Student: A phenylalanine stands out on a helix of our target, a CheY-like receiver domain from Pseudomonadota. What are we starting with?

The target: MASPAKALNGLRILVVEDNFLAAEVIRVVLEDNGYTVVGPVGRVDDGVRLAEAEALDGAVLDVNLNGDRCFPIAETLRGRGVPFMFLTGYDSSSIPAELRDTQRLGKPILEQQLIDAIGDLLAG

The starting binder: MSPRERALLERVERQMARKEAELEELARRPRSEETEARRLVLKAILYNLKEAQHWLKEGPFGPEHERYLRAILDEVQ

Predicted complex (target, then binder):
């Protein structure tokens, strides 16, 4: 707990993404912009574990995690009041109705789009 | 440095040179959404390769480091 947990001072963002390079892109972008990354992890069960255990200010969740869906992670975060957004490929029709209002960011990930989306997410 | 680590260092340095050259070529093209997305991927790859180079040359280089490095090298070859 050496640094403040506020947006300007290393706020903690969980990253769940099974594609290694995509996860690394997200991590580098977030760290370059002053965020602390929790993870990245690529599996639903690892994501749930971190979502339950870590102090988090937000999360970035890929909807598809190697054939699984991220929704158990999203439900855990919602229960803790942690805001989150989805990364989506082409089709997001599988998102449950109760999560349809969740902020989404399409791939490929562009630095400014990710940073703007995180800022909007955390402004709430 | 073990022979395995030396072989990994050679792969790292070869890939760094290739990605630096690609980044340089990309800089000669007009900016677009495609070129910006690719530039970000190359920067992330180079960041990890430079960290791996440091770990291999200076230590520590352990099983976790090697697992991440091999994942990077598999993705970029």
């Amino acid at each position: 707990m050496a640094s403040p947990a506020k947006a300007l001072n290393g706020l903690r963002i969980l990253v769940v993404e099974d594609n290694f390079l995509a996860a690394e892109v997200i991590r580098v972008v977030l760290e370059d912009n002053g965020y602390t990354v929790v993870g990245p992890v690529g599996r639903v069960d690892d994501g749930v574990r971190l979502a339950e255990a870590e102090a988090l200010d937000g999360a970035v969740l890929d909807v598809n995690l190697n054939g699984d869906r991220c929704f158990p992670i999203a439900e855990t975060l919602r229960g803790r009041g942690v805001p989150f957004m989805f990364l989506t490929g082409y089709d997001s029709s599988s998102i449950p109705a109760e999560l349809r209002d969740t902020q989404r960011l399409g791939k490929p990930i562009l630095e400014q789009q990710l940073i703007d989306a995180i800022g909007d997410l955390l402004a709430g | 440095m073990s022979p395995r680590e030396r072989a990994l260092l050679e792969r790292v340095e070869r890939q760094m040179a290739r990605k630096e050259a690609e980044l340089e070529e990309l800089a000669r093209r007009p900016r677009s959404e495609e070129t910006e997305a690719r530039r970000l991927v190359l920067k992330a790859i180079l960041y990890n390769l430079k960290e791996a180079q440091h770990w291999l040359k200076e230590g520590p280089f352990g099983p976790e480091h090697e697992r991440y490095l091999r994942a990077i090298l598999d993705e970029v070859q």

Tutor: That residue is the target's Phe20, and the binder is a 77-residue helical miniprotein. All structures and outcomes here are computed, not measured, and may be mistaken. Each trial alters the parent, meaning the best design so far. The starting binder has no reliable pose, so its contacts are unknown.

Student: Take Glu75 to Phe, in the binder's third helix. Is the binder predicted to be worse for it?

Tutor: Yes, it is predicted to bind worse. There is still no dependable pose, so contacts cannot say why.

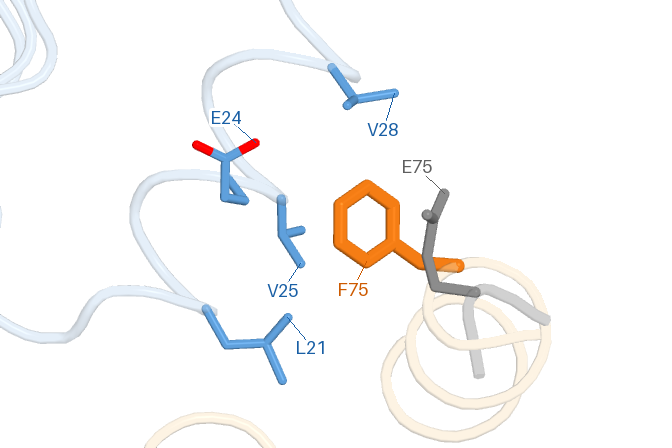
Glu75 to Phe, overlaid near target Leu21, Glu24, Val25 and Val28, with the old side chain gray, the new one orange and target residues blue. These views use one predicted model apiece and draw its polar contacts as dashes; the text follows the consensus of the predictions, so the two can differ.

Student: Is a variant with Ala37 to Gly and Val41 to Leu in the second helix, plus Ile72 to Tyr in the third, worse at binding?

Tutor: Yes, worse in the prediction, and still without a settled pose. Glycine can loosen a helix, but no substitution can be singled out.

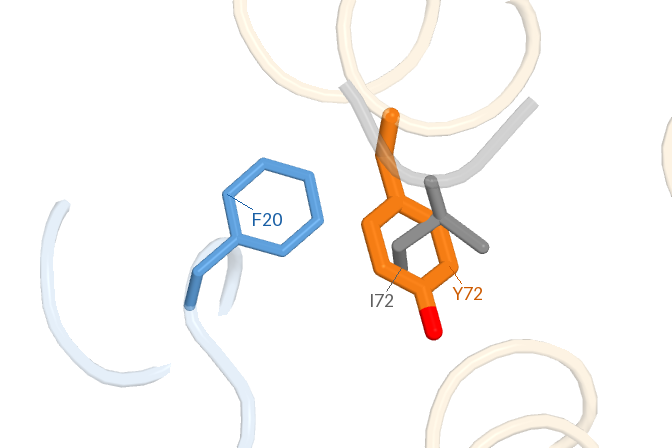
Ile72 to Tyr, overlaid near target Phe20.

Student: Would Ala71 to Phe, in the third helix, bind better or worse?

Tutor: Worse than the parent, as modelled. Its placement stays uncertain too, and we keep the starting design.

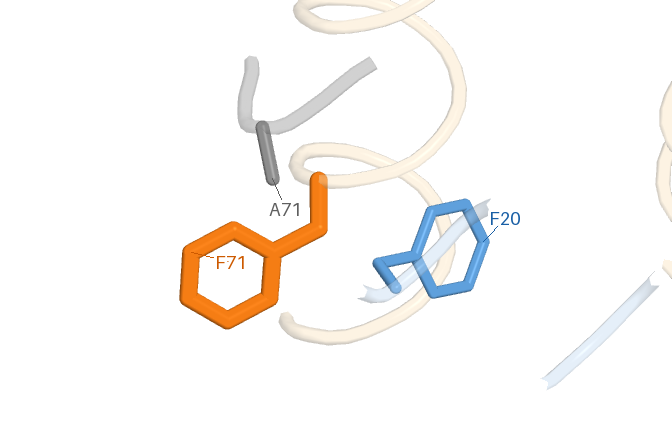
Ala71 to Phe, with target Phe20.

Student: Is the binder worse after Glu51 to Lys, in the second helix?

Tutor: No, it is predicted to bind better and becomes the parent. Lys51 has no lasting contact with the target. Reversing a negative charge may suit this acidic surface, but that is only an inference.

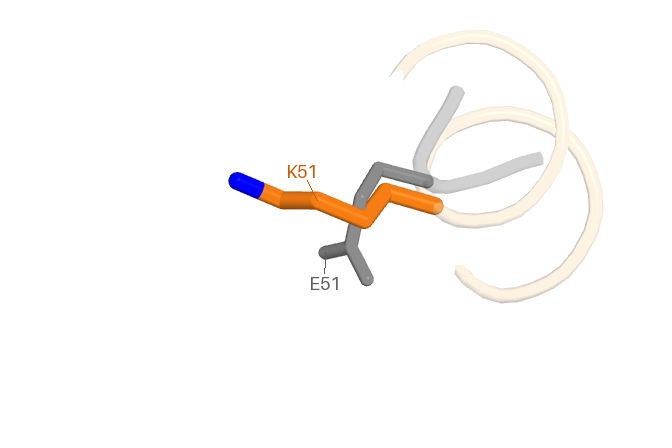
Glu51 to Lys, with no target residue near enough to draw.

Student: In this parent, Ala71 rests against the target's Phe20. Is the Ala71 to Arg variant worse?

Tutor: No, it is predicted to be better, and we carry it forward. Arg71 also lies against Phe20, perhaps covering more of the ring with its long side chain. Binder Ala44 gains contact with target Val28, and binder Tyr68 with target Glu24, although Lys51 now sits near the target's like-charged Arg27.

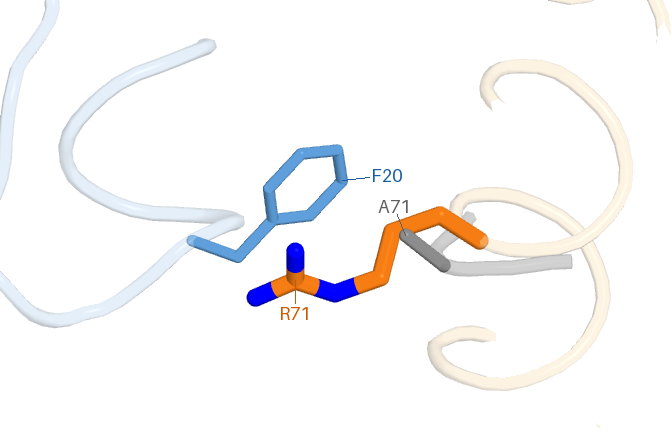
Ala71 to Arg, with target Phe20.

Student: Next come Leu40 to Arg, Lys51 to Gly and Glu75 to Ala. Leu40, in the second helix, packs against target Val25, Val29, Leu110 and Glu111. Lys51 is near target Arg27, and Glu75 touches target Phe20 and Leu21. Better or worse?

Tutor: Far worse, by prediction, with no trustworthy pose. Putting a charge into Leu40's largely greasy niche is a plausible cause, but the other substitutions could contribute.

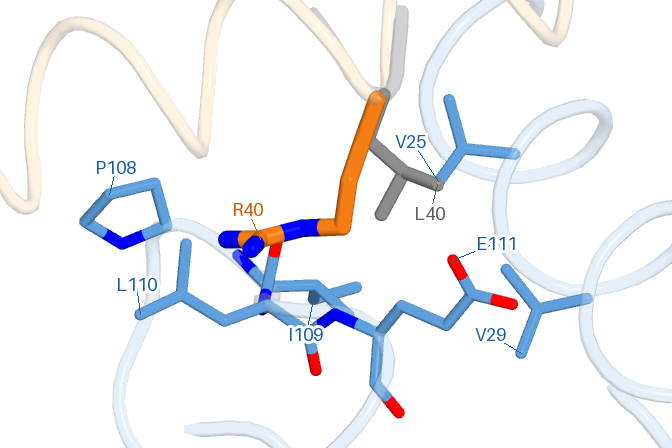
Leu40 to Arg, overlaid among target Val25, Val29, Leu110 and Glu111.

Student: Is the binder worse after Glu75 to Leu alone, at that spot beside the target's Phe20 and Leu21?

Tutor: Yes, predicted binding is worse. Leu75 keeps Phe20 but loses Leu21. Binder Val41 also leaves target Val25, and binder Tyr68 loses its packing on target Glu24 and its hydrogen bond to target Arg27. Glutamate may fit this edge by offering its carbons for packing while its charge stays in water.

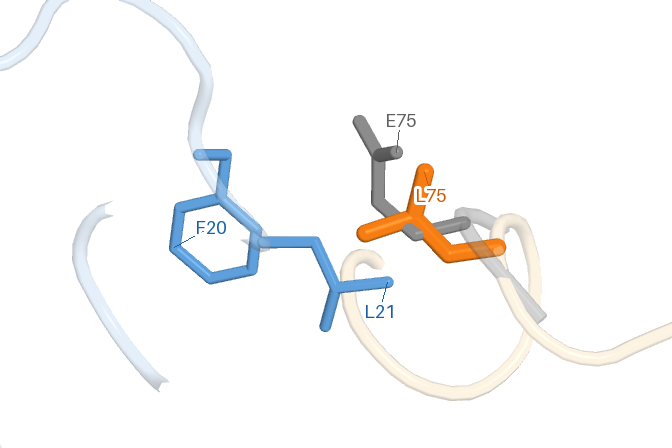
Glu75 to Leu, with target Phe20 and Leu21.

Student: Ile72 also leans on the target's Phe20. Is the Ile72 to Phe variant worse?

Tutor: No, they are comparable in the model, so the parent stays. Phe72 still meets Phe20, while binder Glu33 loses touch with target Leu110. The ring apparently offers no net advantage.

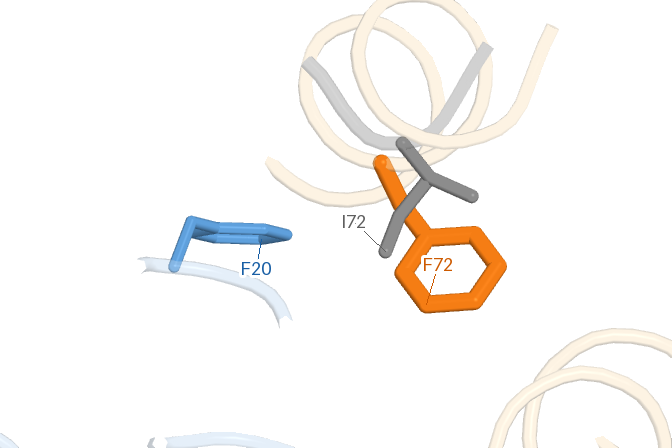
Ile72 to Phe, with target Phe20.

Student: Consider Glu36 to Val and Ala44 to Pro in the second helix, with Tyr68 to Val in the third. Glu36 touches target Leu110, and Ala44 target Val25 and Val28. Tyr68 packs against target Phe20 and Glu24 and hydrogen-bonds to Glu24 and Arg27. Would that bind better or worse?

Tutor: Far worse, as computed, and the pose becomes unreliable. Proline tends to break helices, and valine has neither tyrosine's reach nor its hydroxyl. Either could matter, but the effects are not separated.

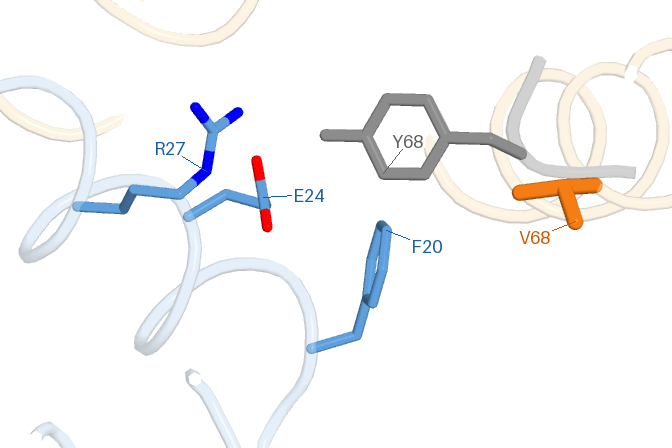
Tyr68 to Val, overlaid near target Phe20, Glu24 and Arg27.

Student: Arg71 lies on the target's Phe20. Is the binder worse after Arg71 to Phe?

Tutor: Yes, it is expected to bind worse. Phe71 still touches Phe20, but binder Val41 loses target Val25, and binder Ala44 trades target Val28 for Glu24. Lys51 moves away from target Arg27. The rigid ring may shift the binder, and phenylalanine here also did worse than alanine earlier.

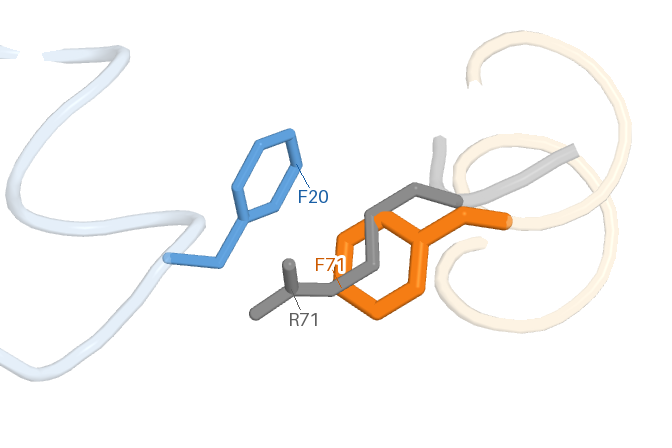
Arg71 to Phe, with target Phe20.

Student: Tyr47, in the second helix, packs against the target's Val28. Is the Tyr47 to Ala variant worse?

Tutor: No, the predictions are comparable, and the parent is unchanged. Ala47 only grazes Val28, which suggests the ring contributes little.

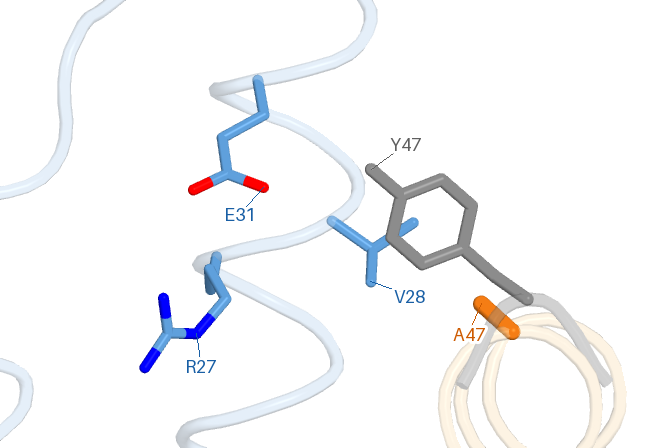
Tyr47 to Ala, with target Arg27, Val28 and Glu31.

Student: Now Tyr47 to Arg, at that contact with target Val28, joins Lys43 to Arg in the second helix and Val76 to Ile in the third. Neither Lys43 nor Val76 touches the target consistently. Better or worse?

Tutor: Better, by prediction, and the new parent keeps all three. Arg43 forms salt bridges with target Asp32 and Glu111. Arg47 retains the Val28 contact and also pairs with Asp32, while Ile76 brushes target Leu21. Arginine's broad charged tip suits these carboxylates, a likely explanation, though no substitution earns the credit alone.

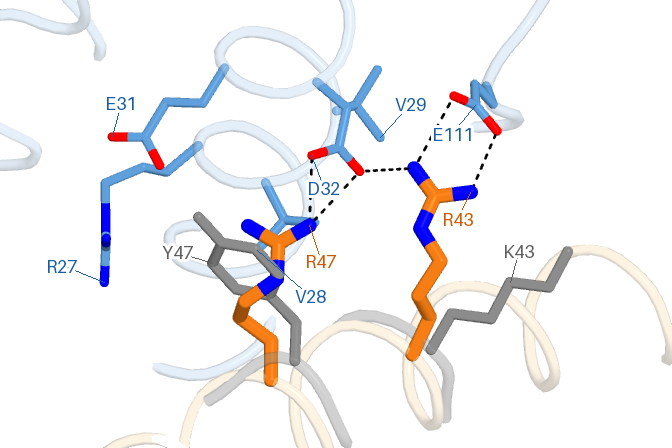
Tyr47 to Arg and Lys43 to Arg, with target Val28, Asp32 and Glu111.

Student: Val41 sits against the target's Val25. Is the binder worse after Val41 to Asp?

Tutor: Yes, it is predicted to bind far worse, with no convincing pose. Burying a carboxylate against valine probably means shedding water with no polar partner to compensate.

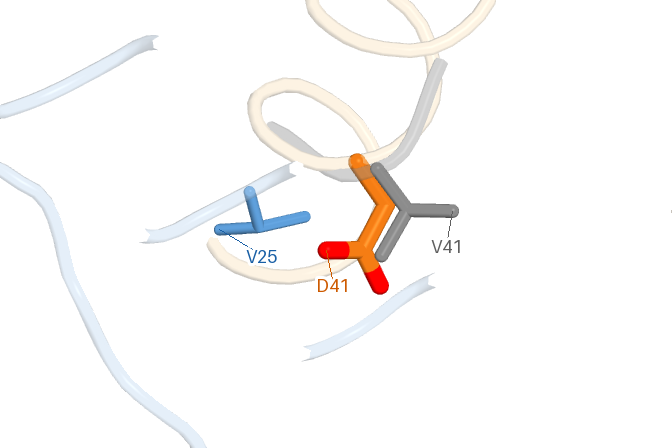
Val41 to Asp, overlaid near target Val25.

Student: Is the Leu40 to Ile variant worse, in that niche of target Val25, Val29, Leu110 and Glu111?

Tutor: Yes, worse as modelled. Ile40 loses Val29 and keeps the others. Isoleucine branches nearer the backbone, so shape seems to matter as well as greasiness.

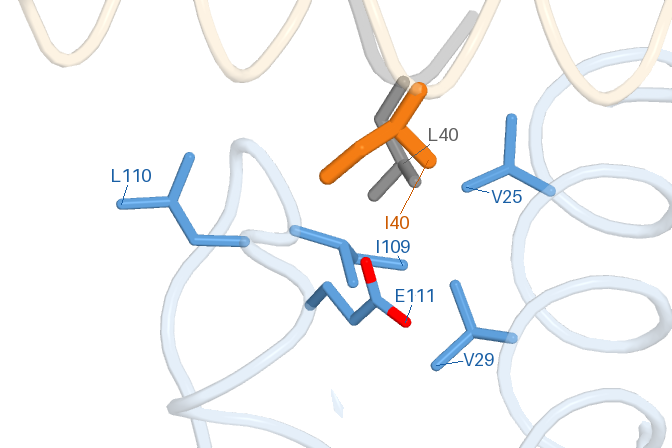
Leu40 to Ile, with target Val25, Val29, Leu110 and Glu111.

Student: What about Leu8 to Phe, Val41 to Glu and Glu75 to Leu? Leu8, in the first helix, has no stable target contact. Val41 touches target Val25, and Glu75 target Phe20 and Leu21. Better or worse?

Tutor: Far worse than the parent in the prediction. Phe8 makes no lasting contact either, Glu41 meets Leu21 instead of Val25, and Leu75 keeps only Phe20. This echoes the earlier results for an acid at 41 and leucine at 75, though their shares are unknown.

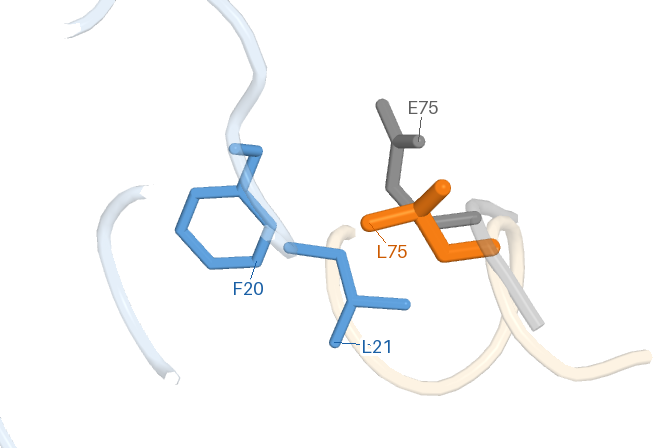
Glu75 to Leu, with target Phe20 and Leu21.

Student: Asn48, in the second helix, hydrogen-bonds to the target's Glu24. Is the binder worse after Asn48 to Ala?

Tutor: No, it is predicted to bind better, and we keep it. Ala48 has no steady contact, so the interface does not explain the gain. Alanine favors helices more than asparagine does, which may outweigh the lost bond.

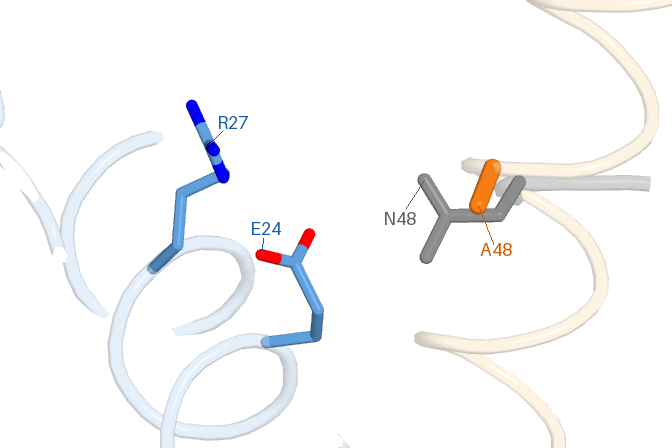
Asn48 to Ala, with target Glu24 and Arg27.

Student: Which design comes out best overall?

Tutor: That one, with a confidently modelled interface and far better predicted binding than the start. It carries Lys43 to Arg, Tyr47 to Arg, Asn48 to Ala, Glu51 to Lys, Ala71 to Arg and Val76 to Ile.

Its sequence: MSPRERALLERVERQMARKEAELEELARRPRSEETEARRLVLRAILRALKKAQHWLKEGPFGPEHERYLRRILDEIQ

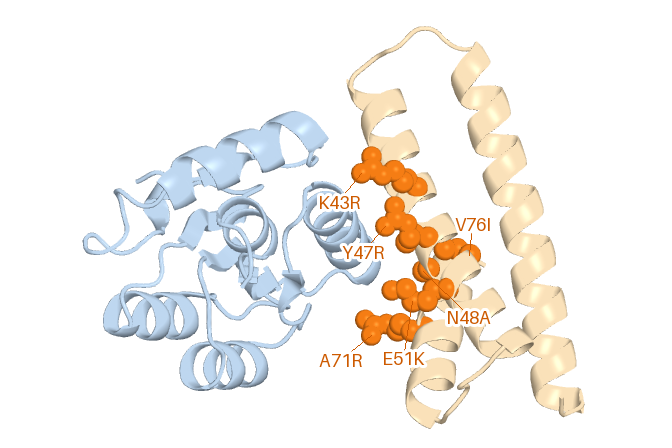
The final complex, with the target pale blue, the binder pale orange and side chains that differ from the start as orange spheres.

Student: So what does this target want from a binder?

Tutor: The predictions favor a close-fitting nonpolar core from the binder's second helix: leucine at 40, valine at 41 and a small alanine at 44, covering target Val25, Val28, Val29 and Leu110. Beside it, they favor arginines at 43 and 47, which reach target Asp32 and, from 43, Glu111.

From the third helix, Tyr68, Arg71, Ile72 and Glu75 surround target Phe20. Tyr68 also hydrogen-bonds to target Glu24, while Glu75 and Ile76 meet target Leu21. Position 72 tolerates phenylalanine. Outside the steady contacts, alanine at 48 and lysine at 51 are preferred.

The predictions argue against acids at 41, isoleucine at 40, phenylalanine at 71, and leucine or phenylalanine at 75. Arginine at 40 and proline at 44 are suspect too, though each appears only alongside other substitutions.